Scientist: The target is a DUF465 domain-containing protein from Undibacterium, possibly just one domain of it: MSISLLSHALEKECPELAEKIAMLRKDDPHFVRLLAAHDEVDSQITSDEAGTRQRLDDATLQQLKLRRCQLKDELYKIASNGSGNPCS

The starting minibinder is: QLFIQHFLFLRNYDDFLVRIIMLIKKTGKVPKKEVKKAKKYKKEETKYLSKKEKRFFRRRFRRTERALKREIRRLKRQ

A model of the two together, with the target as the first chain:
Amino acid sequence: MSISLLSHALEKECPELAEKIAMLRKDDPHFVRLLAAHDEVDSQITSDEAGTRQRLDDATLQQLKLRRCQLKDELYKIASNGSGNPCS
Amino acid sequence: QLFIQHFLFLRNYDDFLVRIIMLIKKTGKVPKKEVKKAKKYKKEETKYLSKKEKRFFRRRFRRTERALKREIRRLKRQ
């Protein structure tokens, strides 16, 4: 599948956390809910960008992209144990 | 600077642009160093992409790049 250019899946962006993310997907319901929220927002953005003139205006699209960033930050904090030290 | 998600910036140009827009809105100034880093990051992410993939990336980023330009123009009117 050539979906990697459209997807902002966290494990693809942070490969070194992929094993931790896999464990959290099985063991942490809060992480699962946040990941689902991120995936839903990402789906709305990529659907708008991928093909068609969508009904999303520029302001709405930017709000969704901001929310996607915020969800990534929260997911990253959980996956890195909230150390506040992002992949340094 | 204020970009604490260092790792994510290296892997996602679109998010980097969104974060620059946020920084402009928060500070009222254009963060020239971060804009320069974003251009370098775009070059690195697209360096080995096929012609078709480059066209796809350009189309994908266009609206966020326009949003950034609009924020910069808004500051010049002050």

How does it sit?

Colleague: Every structure and binding effect here is a computational prediction, not a measurement. The binder uses helices 1 and 3. On helix 1, D14 and D15 pair with positive charges among the target's K65, R68 and K72, R19 pairs with target D73, and V18 and M22 lie along the target helix bearing L66 and C69. On helix 3, F56 touches target L5 and L6, R60 pairs with target E49, R63 pairs with target D48 and D58, and T64 and A67 meet target Q62.

Scientist: What does the mutation A67→Q do to affinity?

Colleague: It leaves predicted affinity about where it is. The binder's alanine rests against target Q62, and glutamine adds a hydrogen bond there. But the binder also repositions, and its T64 stops bonding to Q62, so gains and losses may cancel. We keep the starting sequence as the working design.

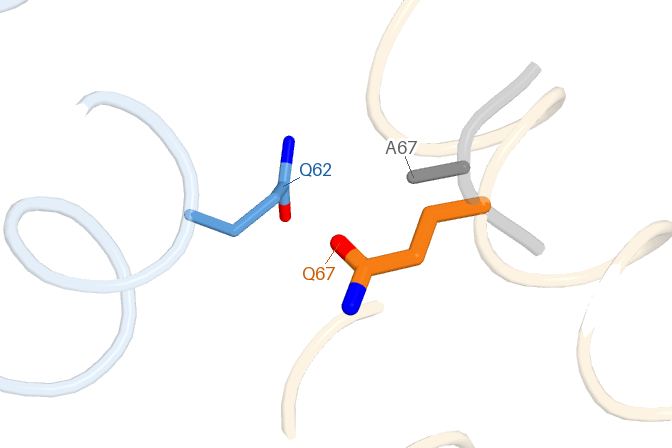
A67→Q beside target Q62, with the old side chain in gray, the new one in orange and target residues in blue. In every panel, a dashed line is a polar contact in that particular model; the text counts only contacts that most of the models share.

Scientist: Would R63→H hurt how the binder sticks?

Colleague: No, likely no real effect. Arginine's salt bridges to target D48 and D58 go, but with the binder resettled, histidine bonds to the D58 backbone and lies against target L61 and Q62. Those salt bridges seem replaceable, though with nothing gained, R63 stays.

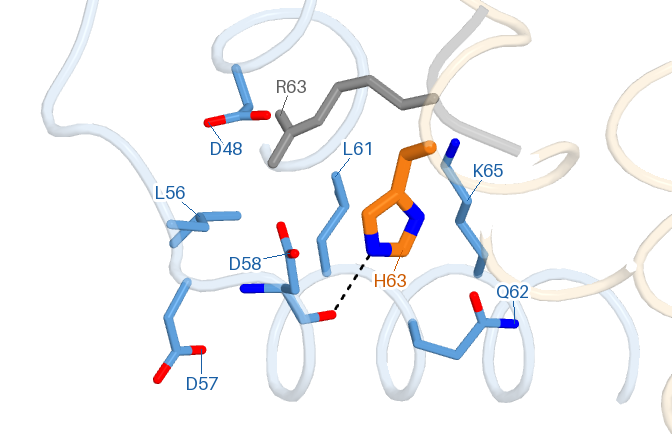
R63→H among target D48, D58, L61 and Q62.

Scientist: Consider R11→Y. Does it raise, lower or preserve binding?

Colleague: It raises predicted binding. The arginine only grazes target E13. With the binder seated differently, tyrosine fits against target A9, H38 and R68 and hydrogen-bonds to H38, while binder L8 gains contact with target H8 and A9. An uncharged ring with a polar tip plausibly suits this mixed surface better than a positive charge near R68. Y11 joins the working design.

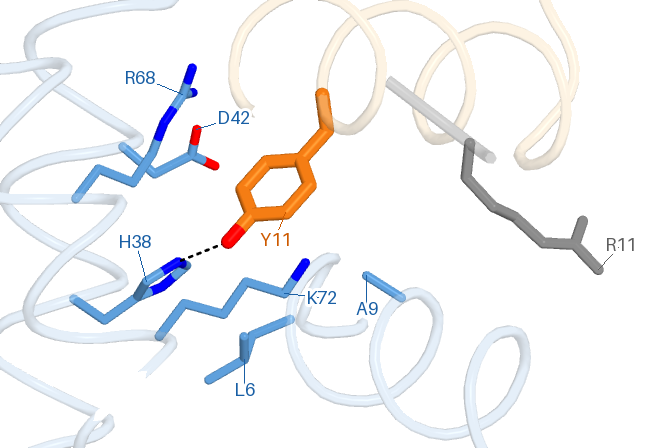
R11→Y near target A9, H38 and R68, with the old binder superimposed on the new pose.

Scientist: Does R19→K make a better or a worse binder?

Colleague: A worse one, by prediction. Lysine keeps the salt bridge to target D73 and still touches target C69, but loses arginine's hydrogen bond to the C69 backbone. Charge alone seems insufficient, perhaps because arginine's broad tip can serve several partners at once. We keep R19.

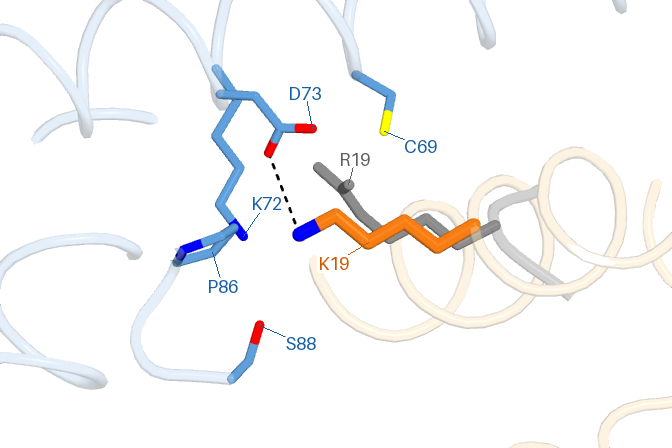
R19→K beside target C69, K72 and D73.

Scientist: Is Q5→E likely to make the binder stickier?

Colleague: No, likely unchanged. Neither glutamine nor glutamate at this binder position has a lasting contact with the target, so the new charge appears to have little to act on. Q5 remains.

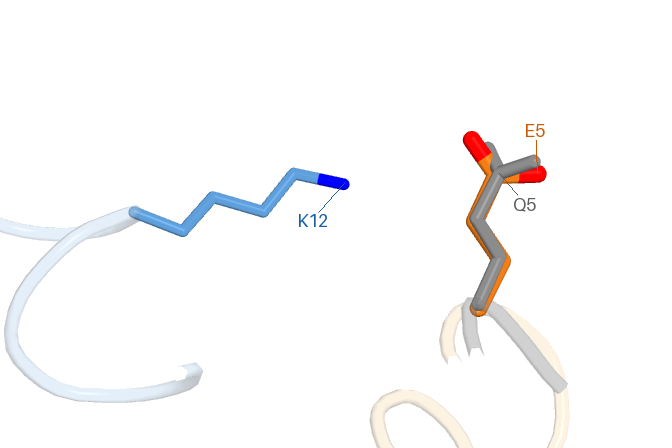
Q5→E with target K12.

Scientist: What is the impact of L8→Y on binding strength?

Colleague: Predicted strength decreases. The binder's leucine nestles against target H8 and A9, and tyrosine touches these and target L5 too. The contacts don't explain the loss, but they show that touching more of the target need not help. The leucine stays.

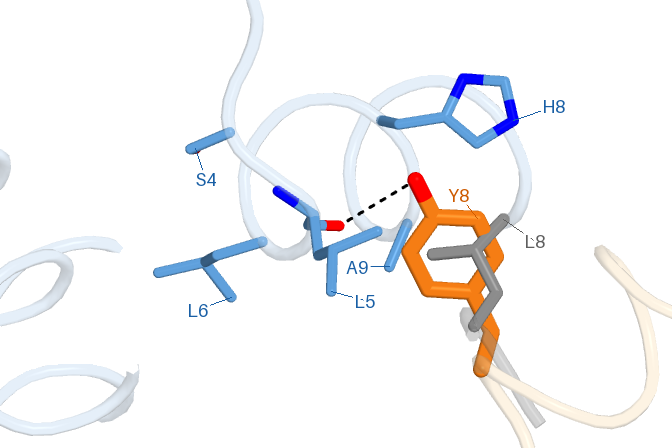
L8→Y near target L5, H8 and A9.

Scientist: What does R19→H do to affinity?

Colleague: It sharply reduces predicted affinity. Histidine gives up target D73 and C69 and meets target C87, in a loop, instead. The binder moves, and its Y11 loses the hydrogen bond to target H38. Being shorter and mostly neutral, histidine probably cannot stand in for arginine opposite D73, so we drop it.

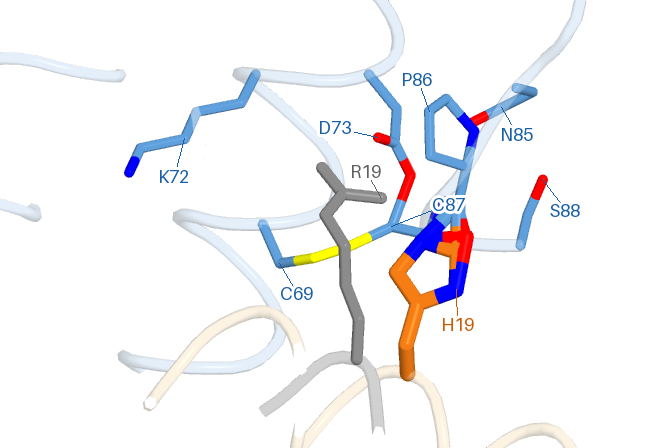
R19→H with target C69, D73 and C87.

Scientist: Would R60→D hurt binding?

Colleague: Yes, it's predicted to hurt badly. In the working design, R60 leans on target E49 without its original salt bridge. Aspartate puts a negative charge beside that glutamate, and repulsion is the likely problem. Its backbone does bond to target K65, but the binder is displaced and its F7 and L8 lose target contacts. This mutation is left behind.

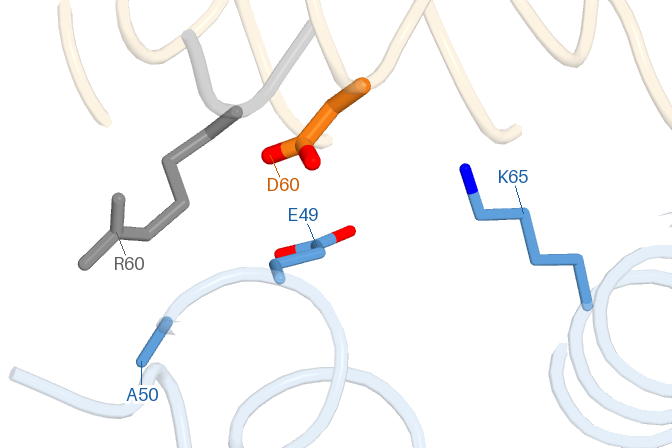
R60→D near target E49, A50 and K65.

Scientist: Consider V18→R. Which way does binding go?

Colleague: Far lower, in the prediction. The binder's valine tucks against target K65, L66 and C69, whereas the arginine variant has no reliable bound structure to inspect. My inference is that a long, positive side chain fits poorly in a snug spot beside K65. V18 stays.

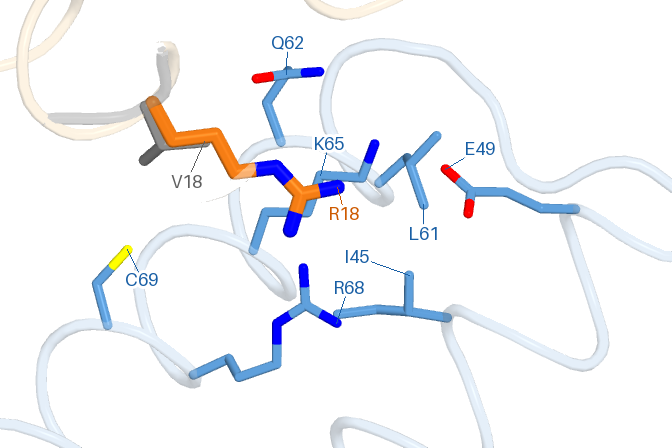
V18→R with target K65, R68 and C69, the variant overlaid on the earlier design's pose.

Scientist: Is the binder better or worse with R19→Q?

Colleague: Much worse, as modelled, and where it sits becomes uncertain. Glutamine can hydrogen-bond but cannot replace arginine's salt bridge to target D73. That fits the earlier steps: lysine keeps the charge and suffers less than histidine or glutamine. We retain arginine.

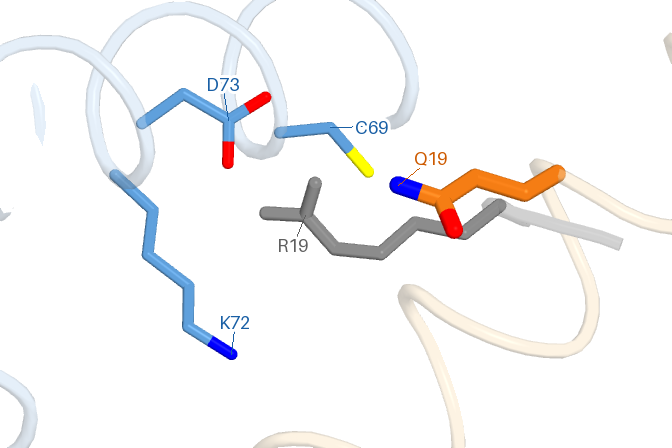
R19→Q beside target C69, K72 and D73.

Scientist: Is A67→I likely to make it stickier?

Colleague: No, likely much the same. Isoleucine rests against target Q62 just as alanine does, finding no new partner for its extra bulk. This binder position seems tolerant of both polar and greasy side chains, and A67 remains.

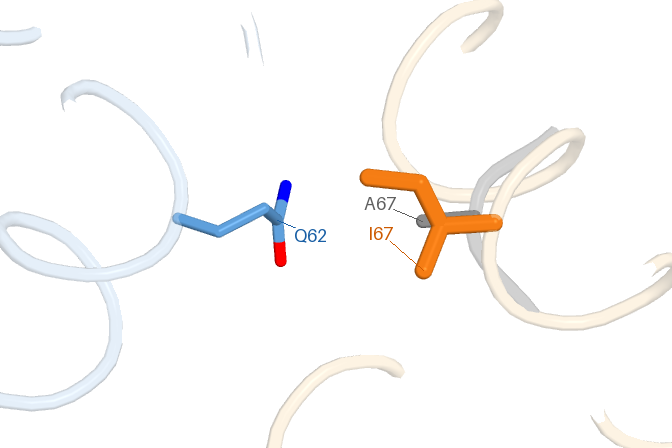
A67→I beside target Q62.

Scientist: How does R60→A affect binding strength?

Colleague: Computed strength increases. Alanine still touches target E49, and elsewhere binder F7 reaches target T46, Y11 reaches target D42 and F56 reaches target A50. Binder V18 loses touch with target C69, and R63 loses its salt bridge to target D58. Removing a bulky arginine that isn't forming a salt bridge may let the helices settle closer, without aspartate's repulsion. A60 joins Y11 in the working design.

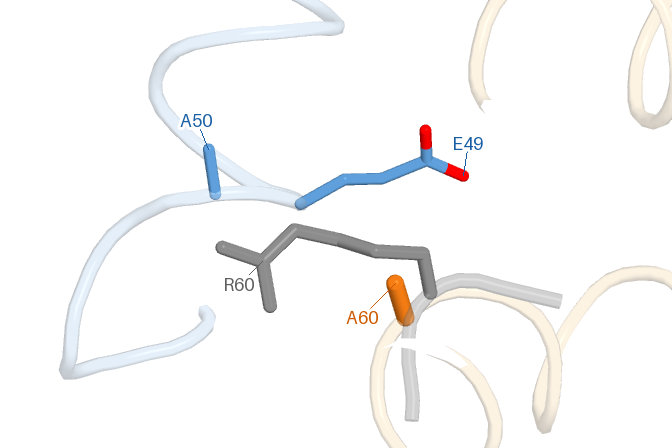
R60→A near target E49 and A50.

Scientist: What does V18→K do to affinity?

Colleague: It reduces predicted affinity greatly. Valine now sits against target K65 and L66, and with lysine no dependable binding arrangement emerges. As with arginine, length, positive charge or both could be responsible. We keep valine.

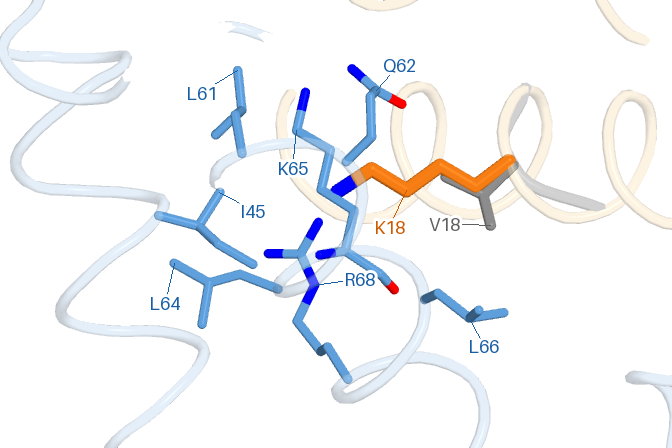
V18→K with target K65, L66 and R68, the variant overlaid on the earlier design's pose.

Scientist: Would D14→Q hurt binding?

Colleague: Yes, it's expected to hurt a great deal. The binder's aspartate forms salt bridges with target K65 and R68, despite lying near the negative target E49. Glutamine hydrogen-bonds to E49 but loses those bridges, and binder T64 and A67 ease away from target Q62. The attraction apparently outweighs the nearby repulsion, so D14 stays.

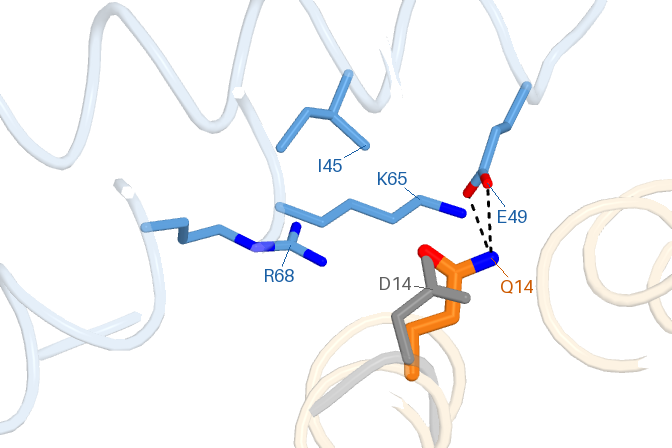
D14→Q among target E49, K65 and R68.

Scientist: Consider F56→V. Is binding raised, lowered or preserved?

Colleague: The prediction is lowered binding. The binder's phenylalanine covers target A50, while valine holds no consistent contact, probably because it is too short. Binder F7 also loses target T46, and Y11 loses target D42. F56 is retained.

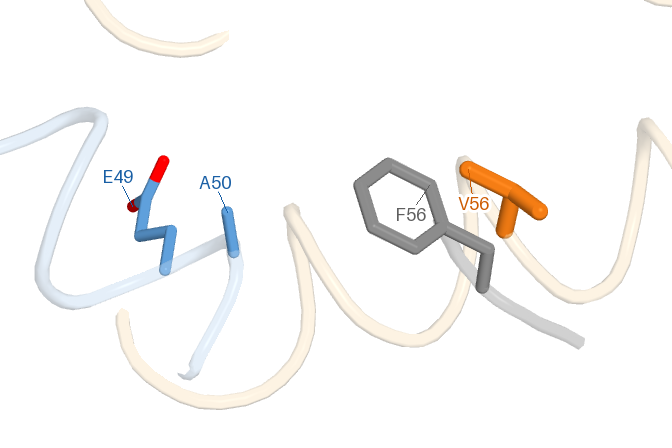
F56→V near target E49 and A50.

Scientist: Does D14→M give a better or a worse binder?

Colleague: A far worse one, computationally, with no trustworthy placement on the target. Methionine offers a greasy chain where aspartate offers a countercharge to target K65 and R68, which presumably leaves them poorly partnered. We discard it.

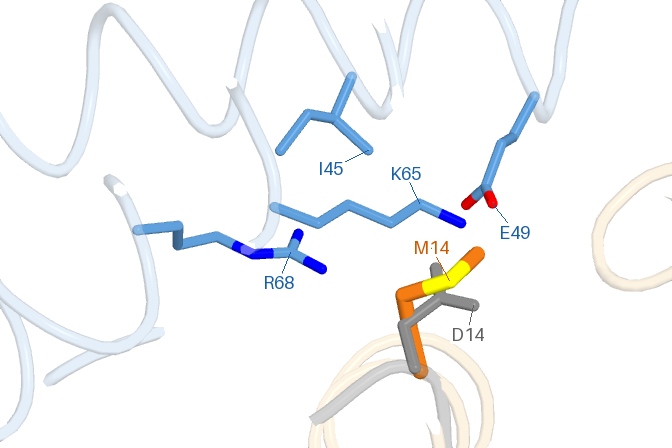
D14→M with target E49, K65 and R68, the variant overlaid on the earlier design's pose.

Scientist: Is F56→Y likely to make the binder stickier?

Colleague: No, likely less sticky. Tyrosine only brushes target A50, and binder I4 and F7 lose contact with target H8 and T46, respectively. The added hydroxyl may keep the ring from seating well. Like valine, it loses close contact with A50, so phenylalanine stays.

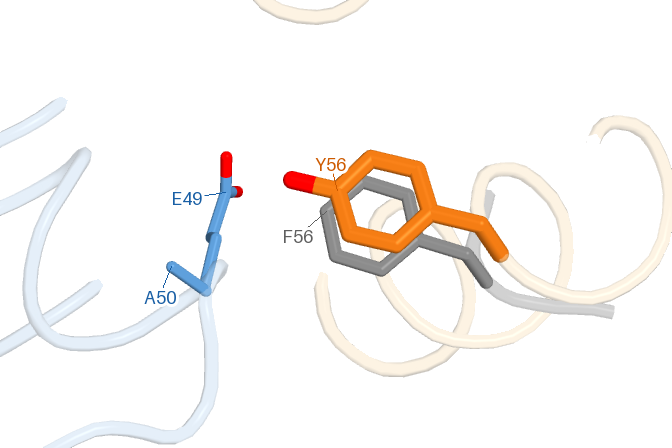
F56→Y near target E49 and A50.

Scientist: What is the impact of F7→W?

Colleague: Modelled binding strength decreases. Either ring at this binder position lies against target L5 and T46. Farther off, binder A67 loses target Q62 while R63 regains its salt bridge to target D58. These contacts give no clear reason for the decline. We keep F7.

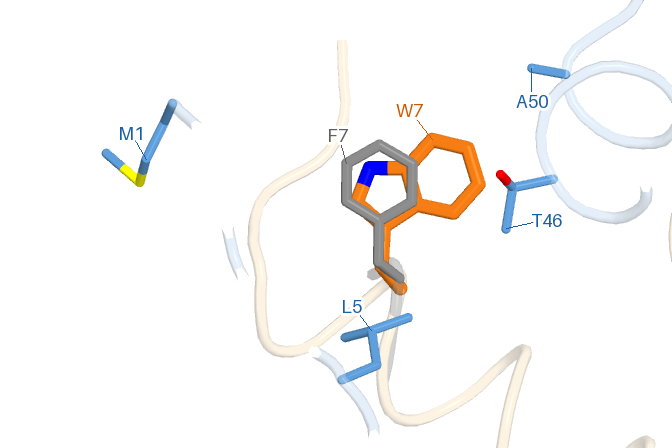
F7→W near target L5 and T46.

Scientist: What does D14→N do to affinity?

Colleague: It cuts predicted affinity steeply. Asparagine hydrogen-bonds to target E49 and K65, but the salt bridges to target K65 and R68 vanish. The binder slides, and its I4, F7 and Y11 each lose some contact. Since asparagine is nearly aspartate's shape, this step points most clearly to the charge as what matters. D14 stays.

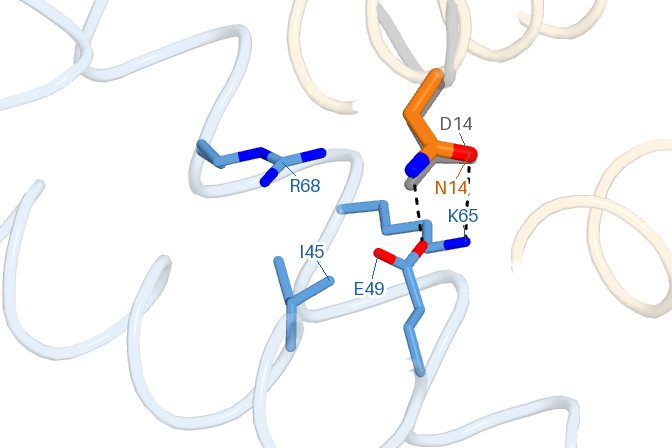
D14→N among target E49, K65 and R68.

Scientist: Which design comes out best overall?

Colleague: The one carrying R11→Y and R60→A, which has a confidently modelled interface and is predicted to bind far better than the start: QLFIQHFLFLYNYDDFLVRIIMLIKKTGKVPKKEVKKAKKYKKEETKYLSKKEKRFFRRAFRRTERALKREIRRLKRQ

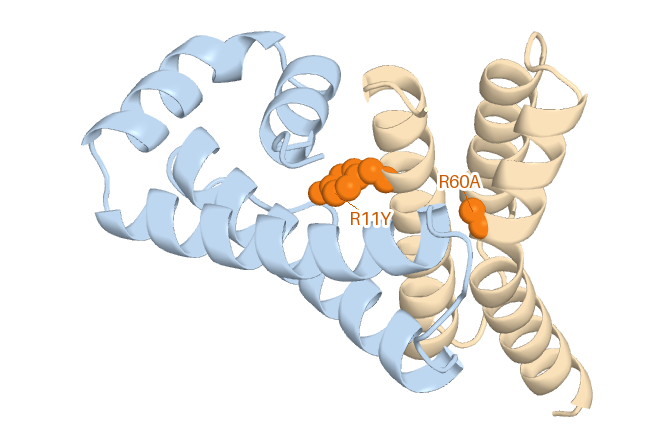
The whole final complex, with the target in pale blue, the binder in pale orange and the side chains that differ from the start as orange spheres.

Scientist: So what does this target want from a binder?

Colleague: On binder helix 1, the predictions favor a negative charge at 14 for target K65 and R68, and arginine at 19 for target D73, with lysine a poorer substitute. Between them, position 18 suits a compact hydrophobic residue such as valine, against target K65 and L66. They favor tyrosine at 11, bonding to target H38, with phenylalanine at 7 and leucine at 8 over larger replacements.

On helix 3, they favor phenylalanine at 56 over target A50, and a small, neutral residue at 60 beside target E49. Binder positions 5, 63 and 67 tolerate the changes tried. The main things to avoid are removing the charge at 14 or 19, placing a long positive side chain at 18, and putting a negative one at 60.